# A nanobody interface with a Variovorax DUF1488 protein

The target is a DUF1488 domain-containing protein from Variovorax, and the sequence used here may be a single domain of it.

Target sequence: MDFEGIYCFDTATVRFAIYPDGRDGARIIAQISEETLHDVFGTRNLGDRLLDTCKTHFVALSAAALRCHRANPKAPICLTIDDFSPRALPRSANDHDATSGAPVAA

Starting nanobody (VHH) sequence: EVQLVESGGGLVQPGGSLTLSCAASGFTVSTSRMAWYRQAPGKKRELVAGIIPKGLTAYMDSVKGRFTISRDNAKNSVYLQMNSLRAEDTAVYYCARIIVYGGGGAHTIHWGQGTLVTVSS

Predicted starting complex, target first:
Amino acid sequence: MDFEGIYCFDTATVRFAIYPDGRDGARIIAQISEETLHDVFGTRNLGDRLLDTCKTHFVALSAAALRCHRANPKAPICLTIDDFSPRALPRSANDHDATSGAPVAA
Amino acid sequence: EVQLVESGGGLVQPGGSLTLSCAASGFTVSTSRMAWYRQAPGKKRELVAGIIPKGLTAYMDSVKGRFTISRDNAKNSVYLQMNSLRAEDTAVYYCARIIVYGGGGAHTIHWGQGTLVTVSS
């Protein structure tokens, strides 16, 4: 699945698409802040270059966004650092796709 | 009190240049997400250029290579250098301070009064 996303200067976020039911199904928009991308993935990229960070880590991003969507299908998906911790994915295979050292929630 | 005061607008011929200035008070420009917006008659206000505390800049596609946002931290001011001006650049230009909340989903914008730029042959 190719990454589809944009950097939004006025909100300091990347907004990206996931397709829970494949390309022919619903297109769901998730967002993640620049700060959260730095904290989760350790990137030094800024602005539009955060799209490269998101492409590199798209498996982890899409897994976290999908989990949020399934837990609360009507809520906006705003990923935070907790969405990438082991506690957020306690026995799910999805947590194994995180490639950076996600902080452990206290 | 937060204030943003724009200046430098005026009438200019196509191909000409203008420098817009924004004097800020009530907050520190160097630690703020600052932007220039513009609003042409009958159109929605749109982001033109922005600068973040770390110095990264962003531009709308139609102004890339022609406009440059900068700041002077000692004067607590933001600037927009506009070169190669075109008739479609005619608009009221607003300086803005953007405050981002809660992971970036919500924000507040403090607006200046605006300065009119008219590009006319």
């Amino acid at each position: 699945m190719d990454f589809e996303g944009i950097y939004c200067f006025d909100t300091a976020t990347v907004r990206f698409a996931i397709y829970p039911d494949g390309r022919d199904g619903a297109r769901i928009i998730a967002q993640i802040s620049e700060e959260t991308l730095h904290d989760v993935f350790g990137t030094r990229n800024l602005g539009d270059r955060l799209l490269d960070t998101c492409k590199t880590h798209f498996v982890a991003l899409s897994a976290a966004a999908l989990r949020c969507h399934r837990a609360n299908p009507k809520a906006p998906i705003c990923l935070t650092i907790d969405d990438f911790s082991p506690r957020a994915l306690p026995r799910s295979a999805n947590d194994h796709d995180a490639t950076s050292g996600a902080p452990v929630a206290a | 009190e937060v204030q943003l005061v724009e200046s430098g607008g005026g009438l200019v011929q196509p191909g000409g240049s203008l420098t817009l200035s924004c004097a800020a008070s009530g907050f520190t420009v160097s630690t703020s997400r600052m932007a220039w917006y513009r609003q042409a008659p009958g159109k929605k206000r749109e982001l033109v250029a922005g600068i973040i505390p770390k110095g990264l800049t962003a531009y709308m596609d139609s102004v890339k290579g022609r406009f440059t946002i900068s700041r002077d931290n000692a004067k607590n001011s933001v600037y927009l250098q506009m070169n190669s001006l075109r008739a479609e650049d005619t608009a009221v230009y607003y300086c803005a301070r953007i405050i981002v909340y809660g992971g970036g989903g919500a924000h507040t914008i403090h607006w200046g009064q605006g300065t009119l730029v008219t590009v006319s042959s």

The site on the target includes a loop carrying Phe9, Asp10 and Thr11, the flanking strand residues Tyr7 and Ala12, a second loop with Leu46 and Gly47, and the helical residues Glu34, His38 and Asp48. Numbering is sequential along each chain and follows no antibody scheme.

None of these binders has been made or assayed; every structure and binding effect is computed. Each design is built on the baseline, the best sequence up to that point, and compared with it.

## The binder surface facing target Phe9 to Ala12

Design 1 combines R33E in CDR1 with I98V in CDR3. Binder Arg33 hydrogen-bonds to the backbone of target Phe9 and rests against Phe9 and Ala12, while binder Ile98 lies against target Phe9 and Asp10. Checked in silico, the pair looks like a downgrade and is dropped. No reliable bound arrangement emerges. Glutamate cannot donate arginine's hydrogen bond and brings negative charge toward an acidic site, a plausible cause, though the shorter valine may contribute.

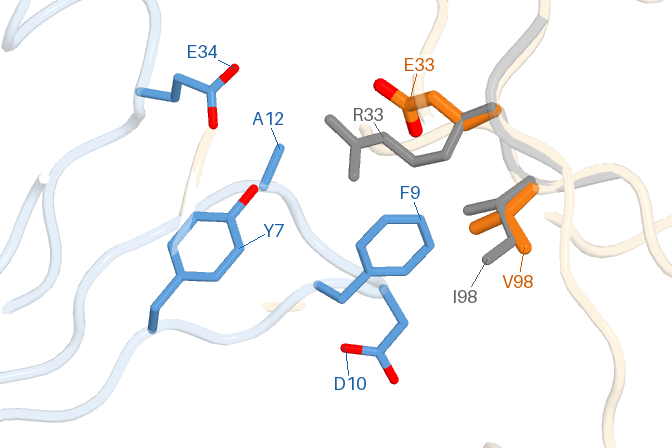
R33E and I98V overlaid on the baseline pose near target Phe9, Asp10 and Glu34, with old side chains gray, new ones orange and target residues blue. Throughout, dashed lines are the polar contacts of just the one model drawn; the description keeps to bonds found in a majority of the models.

Design 2 carries G50Y in CDR2 and G105Q in CDR3. These glycines only graze target Phe9 and Gln31, respectively. When both substitutions are introduced into the baseline, predicted binding is greatly weakened, and neither is kept. The complex cannot be placed with confidence. There may be no room for a tyrosine ring beside target Phe9, but its effect is not separated from that of the glutamine.

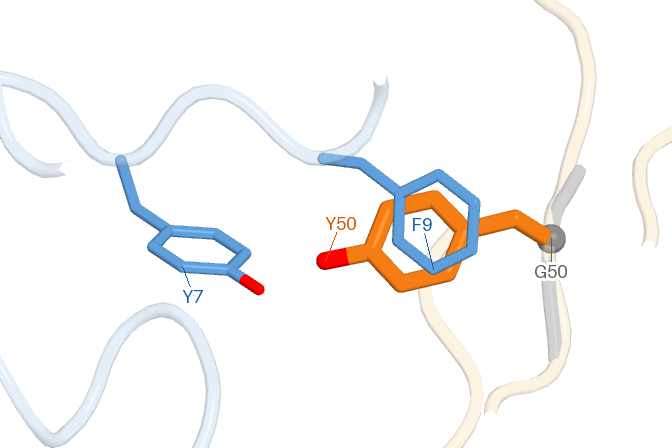
G50Y overlaid on the baseline pose beside target Tyr7 and Phe9.

Design 3 pairs I52K in CDR2 with I98V. Both isoleucines sit against target Phe9, and binder Ile98 also meets target Asp10. Introducing the pair sharply lowers the computed affinity, so the baseline stands. There is no dependable geometry to inspect. Placing a charged lysine at one side of the aromatic ring while trimming the other side could spoil its enclosure.

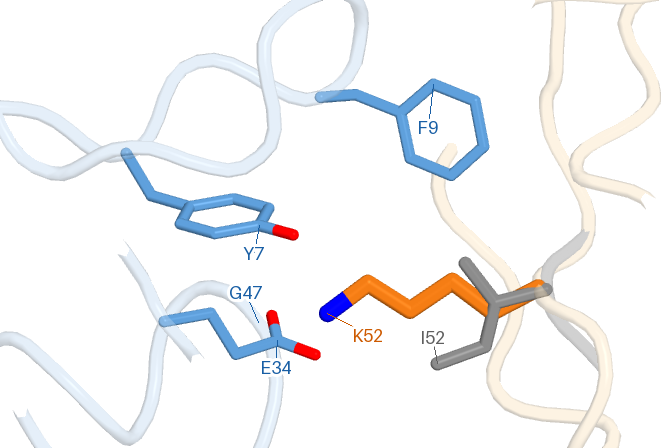
I52K superimposed on the baseline pose, with target Tyr7, Phe9, Glu34 and Gly47.

Design 4 makes the single CDR3 substitution V100F, at a valine that nestles against target Thr11 and Ala12. Once it is in the sequence, affinity is expected to be lower, and valine stays. The new contacts are uncertain, but the loss belongs to this substitution alone. A phenyl ring is probably too large for the space next to these small target residues.

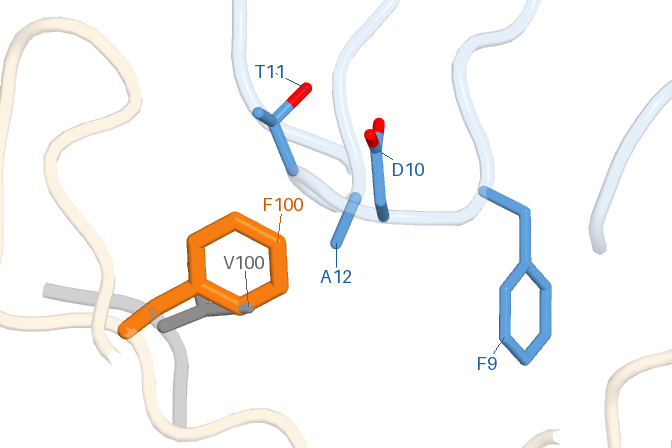
V100F overlaid on the baseline pose along target Phe9, Asp10, Thr11 and Ala12.

Design 5 introduces A35F in CDR1, where alanine makes only glancing contact with target Phe9. Following this substitution, modelled binding is reduced, and it is not retained. Aromatic rings can stack favorably, but they need room to do so. With no trustworthy bound structure, crowding of target Phe9 is only a likely explanation.

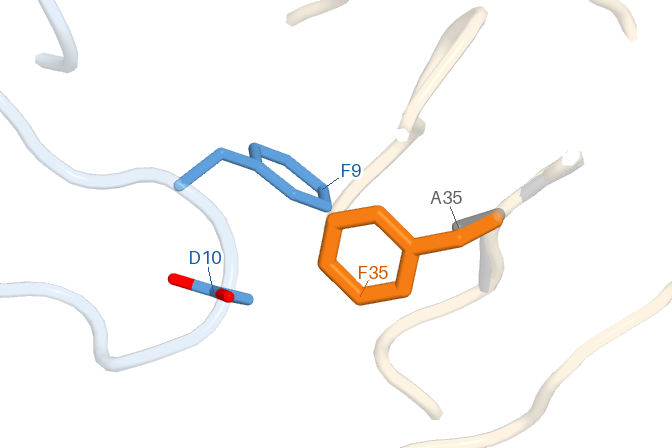
A35F placed on the baseline pose near target Phe9 and Asp10.

Design 6 changes adjacent CDR2 residues with G50F and I51W. Both original residues lie at the fringe of contact with target Phe9. When the pair is applied, contact with the target is predicted to weaken greatly, and the baseline is unchanged. No clear binding mode results. The large rings might obstruct the site or distort CDR2, and either could be responsible.

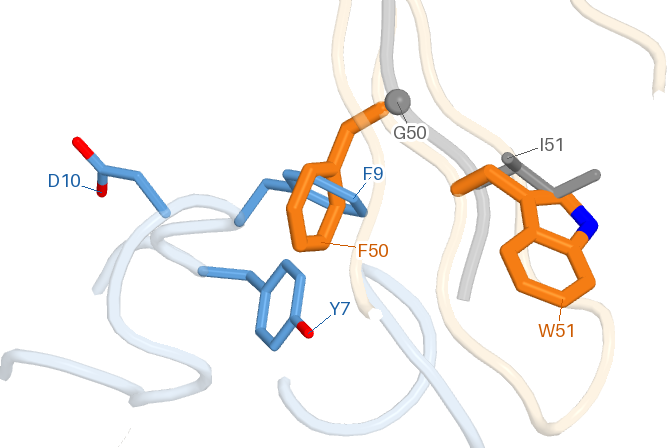
G50F and I51W overlaid on the baseline pose, with target Tyr7, Phe9 and Asp10.

## CDR3 and the target surface around Thr11 and Gln31

Design 7 combines V100Y and G103Y. Binder Val100 contacts target Thr11 and Ala12, while binder Gly103 brushes target Gln31 and Ser33. Checked computationally, this looks like a downgrade and is set aside. The tyrosines cannot be confidently located. The result agrees with V100F in suggesting limited room at position 100, although losing a flexible glycine may also matter.

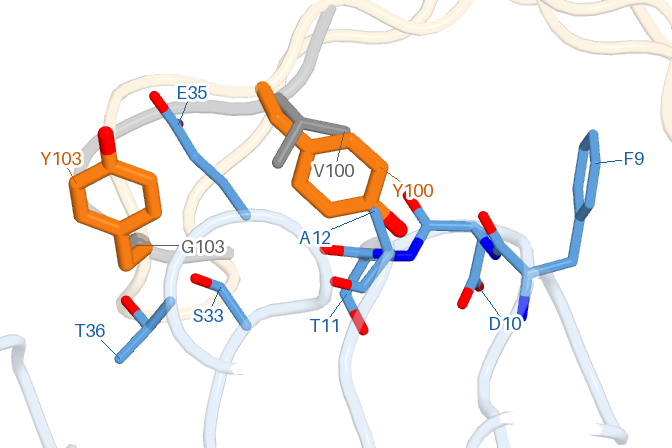
G103Y and V100Y superimposed on the baseline pose near target Thr11, Ala12, Ser33, Glu35 and Thr36.

Design 8 carries G104S and H107K. Binder Gly104 lightly touches target Gln31, and binder His107 leans on target Thr11. When these are introduced into the baseline, predicted binding is improved, and both are carried forward. Binder Lys107 keeps the contact with target Thr11 and adds a salt bridge to Asp10, while binder Ser104 makes a backbone hydrogen bond to target Gln31. Lysine is longer and more consistently charged than histidine, which likely suits the aspartate, and serine may steady the loop. Their separate contributions are unknown.

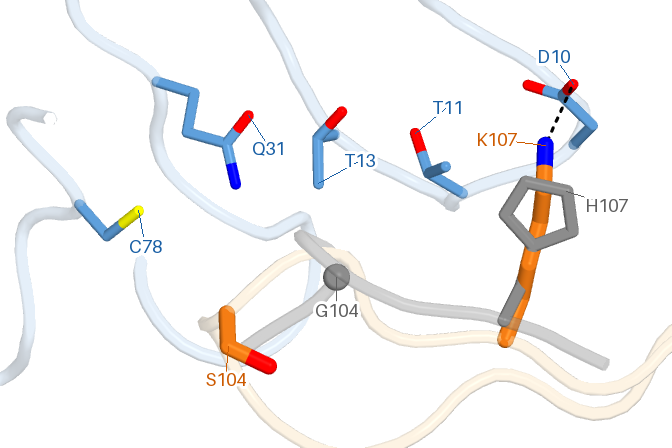
H107K and G104S with target Asp10, Thr11, Thr13, Gln31 and Cys78.

## The Phe9 pocket and its CDR3 edge

Design 9 pairs R33M with V100H. In the new baseline, binder Arg33 lies against target Phe9 and hydrogen-bonds to its backbone, and binder Val100 still meets target Thr11 and Ala12. Introducing the pair lowers predicted affinity by a wide margin, so it is discarded. The bound geometry is unresolved. Methionine lacks arginine's charge and hydrogen-bond donors, and histidine puts another ring at position 100, so both may cost something.

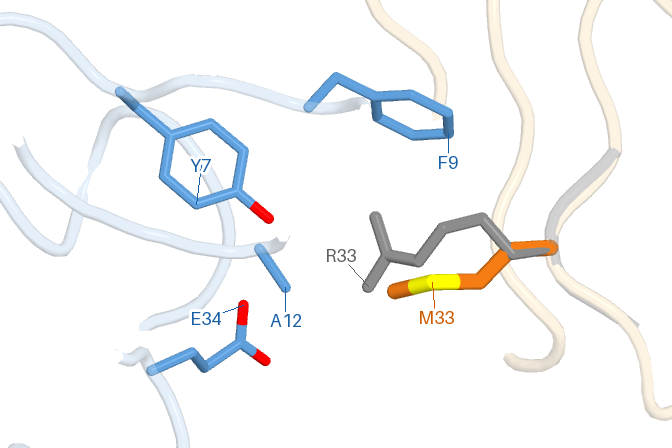
R33M overlaid on the baseline pose among target Tyr7, Phe9, Ala12 and Glu34.

Design 10 makes G50E alone, at the glycine just within reach of target Phe9. Once glutamate is in the sequence, affinity is expected to be far lower, and glycine remains. Although no reliable complex is obtained, this design isolates position 50. Glycine's lack of a side chain probably leaves space for the target's ring, and burying a carboxylate there would carry a further penalty.

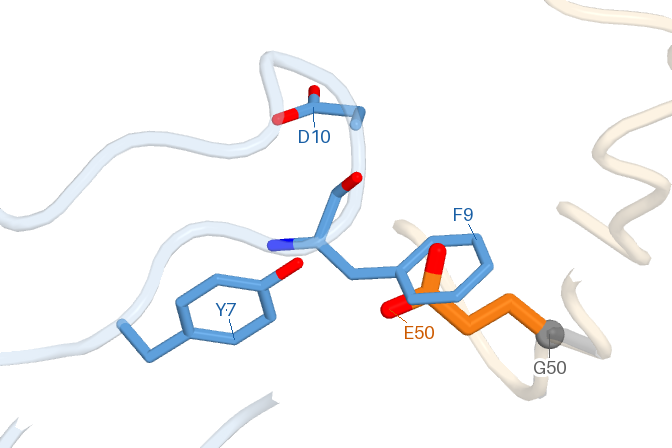
G50E placed on the baseline pose beside target Tyr7, Phe9 and Asp10.

Design 11 combines I51F and G105R. Binder Ile51 has marginal contact with target Phe9, and binder Gly105 skims target Thr11, Thr13 and Gln31. Following these substitutions, computed binding is greatly reduced, and neither is adopted. The faint original contacts do not explain so large a loss, and the new ones are uncertain. A change in the binder's own packing or loop shape is possible.

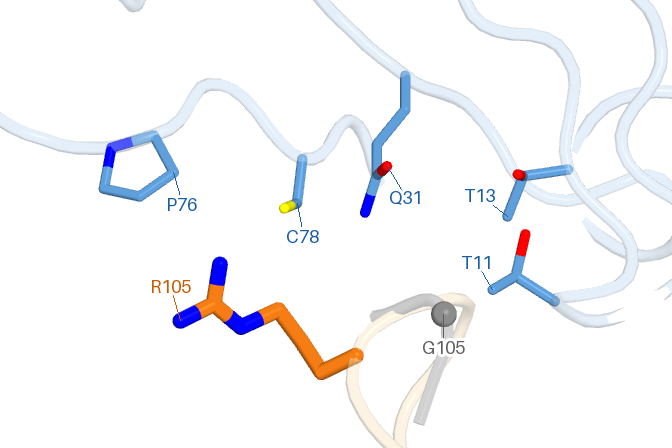
G105R with target Thr11, Thr13, Gln31, Pro76 and Cys78.

Design 12 carries G50I and G103D. Binder Gly50 borders target Phe9, while binder Gly103 grazes target Gln31, Ser33, Thr36 and Cys78. When both are applied, modelled contact with the target weakens severely, and the baseline holds. No convincing bound structure appears. Isoleucine is uncharged, so the result fits a size limit at position 50, but an aspartate near target Glu35 could also be unfavorable.

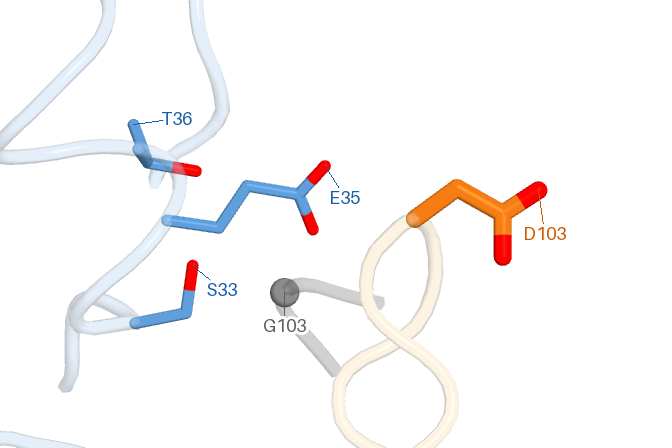
G103D overlaid on the baseline pose near target Ser33, Glu35 and Thr36.

Design 13 joins G50I to V100T, replacing the glycine beside target Phe9 and the valine against target Thr11 and Ala12. Checked in silico, it looks like a major downgrade and is dropped. Its placement on the target is again uncertain. Threonine resembles valine in shape but is more polar, which may carry a cost. Given the other substitutions at position 50, isoleucine is the stronger suspect.

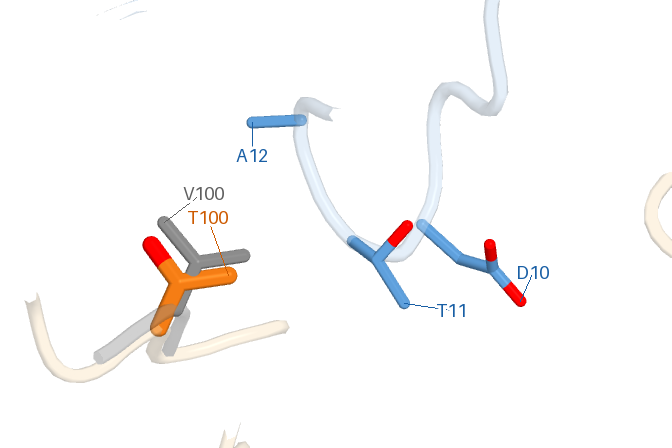
V100T superimposed on the baseline pose, with target Asp10, Thr11 and Ala12.

## CDR2 between target Leu46 and Phe9

Design 14 pairs I52N with L56D. Binder Ile52 rests on target Phe9, and binder Leu56 on target Leu46. When the pair is introduced into the baseline, predicted binding is essentially unchanged, so design 8 remains the baseline. Binder Asn52 only brushes target Phe9 and Glu34, binder Asp56 still meets target Leu46, and binder Arg33 gains a salt bridge to target Glu34. The added charge pairing may offset the loss of nonpolar contact.

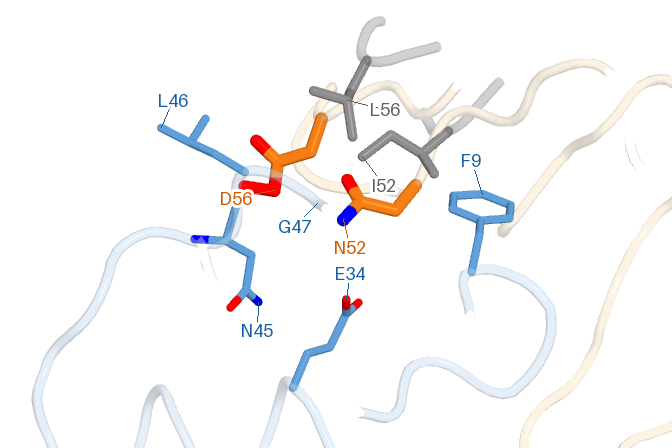
L56D and I52N with target Phe9, Glu34, Asn45, Leu46 and Gly47.

Design 15 makes L56G alone, removing a side chain that lies against target Leu46. Introducing it greatly raises predicted affinity, and this becomes the baseline. Binder Gly56 scarcely contacts target Leu46 and Gly47, but binder Ile52 now reaches that leucine. Binder Arg33 also gains a hydrogen bond to target Tyr7 and a salt bridge to target Glu34. Less bulk or more backbone freedom probably lets the binder settle into a better fit. The salt bridge may not be the whole reason, since it also appears in design 14.

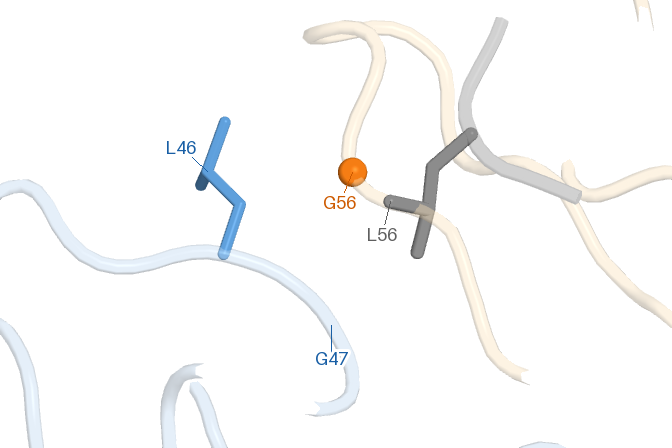
L56G beside target Leu46 and Gly47.

Design 16 combines I52N with V100I in CDR3. Binder Ile52 now spans target Phe9 and Leu46, and binder Val100 covers target Thr11 and Ala12. Once both substitutions are in the sequence, affinity is expected to be higher, and they join the baseline. Binder Asn52 stays against target Phe9 but gives up the packing with Leu46, binder Ile100 keeps valine's partners, and binder Arg33 loses its hydrogen bond to target Tyr7. These contacts do not explain the gain. Isoleucine may fill its space more fully without the bulk of a ring, but neither substitution is isolated.

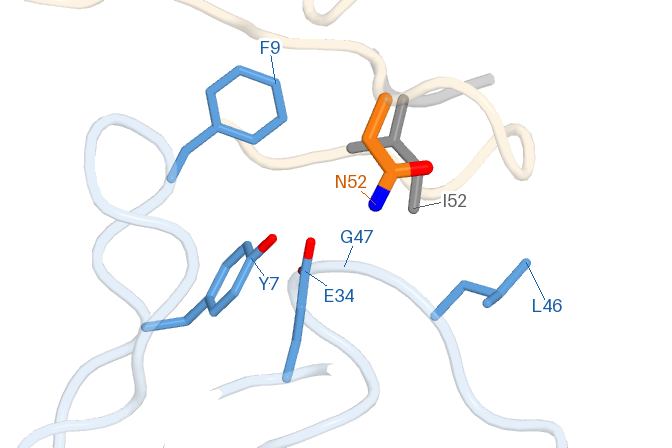
I52N among target Tyr7, Phe9, Glu34, Leu46 and Gly47.

Design 17 carries I51Q and I98L. Binder Ile51 hardly reaches target Phe9, whereas binder Ile98 sits against target Phe9 and Asp10. Following these substitutions, modelled binding is reduced, and they are not kept. Binder Gln51 remains peripheral, and binder Leu98 packs only against target Asp10. Binder Asn52 gains a hydrogen bond to target Glu34 but loses its packing against Phe9. The new polar contact apparently fails to compensate for a looser fit around the ring.

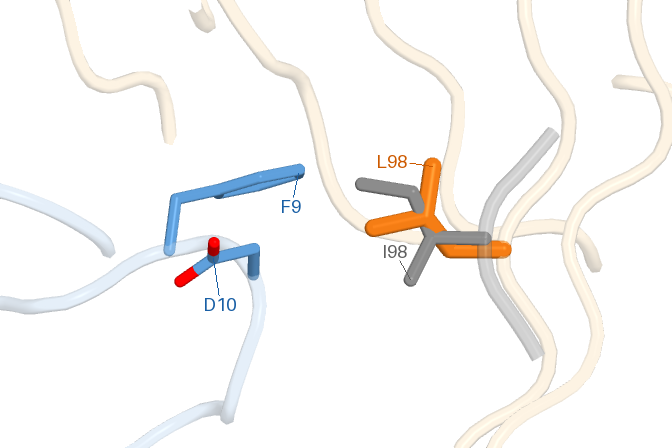
I98L beside target Phe9 and Asp10.

## The assembled interface

The best design overall is design 16, which carries I52N, L56G, V100I, G104S and H107K. It is predicted to bind far better than the starting nanobody, and its interface is modelled with confidence.

Final sequence: EVQLVESGGGLVQPGGSLTLSCAASGFTVSTSRMAWYRQAPGKKRELVAGINPKGGTAYMDSVKGRFTISRDNAKNSVYLQMNSLRAEDTAVYYCARIIIYGGSGAKTIHWGQGTLVTVSS

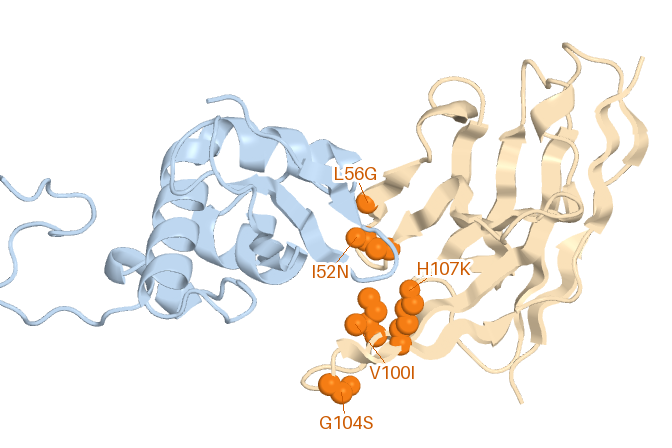
The whole final complex, with the target pale blue, the binder pale orange and side chains that differ from the start shown as orange spheres.

The predictions favor a binder that encloses target Phe9, here with Arg33, framework Leu47, Asn52, Ala58 and Ile98. Binder position 33 suits a long, positive hydrogen-bond donor that reaches both the Phe9 backbone and Glu34 of the target. Isoleucine is favored at 98, although its alternatives appear only in paired substitutions. Position 52 accommodates isoleucine or asparagine, while the design with lysine there fares poorly.

Around this center, the predictions favor a branched aliphatic residue at binder position 100 against target Thr11 and Ala12, and lysine at 107 opposite target Asp10, introduced together with serine at 104. In CDR2, glycine at 56 has the clearest individual support. Nearby, binder Lys54 covers target Leu46, binder Ala58 also meets target Tyr7, and the backbones of binder Thr57 and Tyr59 hydrogen-bond to target Asp48.

The predictions disfavor replacing binder Gly50 or placing rings at positions 35 and 100. With less certainty, because the substitutions come in pairs, they also disfavor replacing binder Arg33, Ile51, Gly103 or Gly105. Small binder residues beside target Phe9 are best left small, since they probably make the room its ring needs.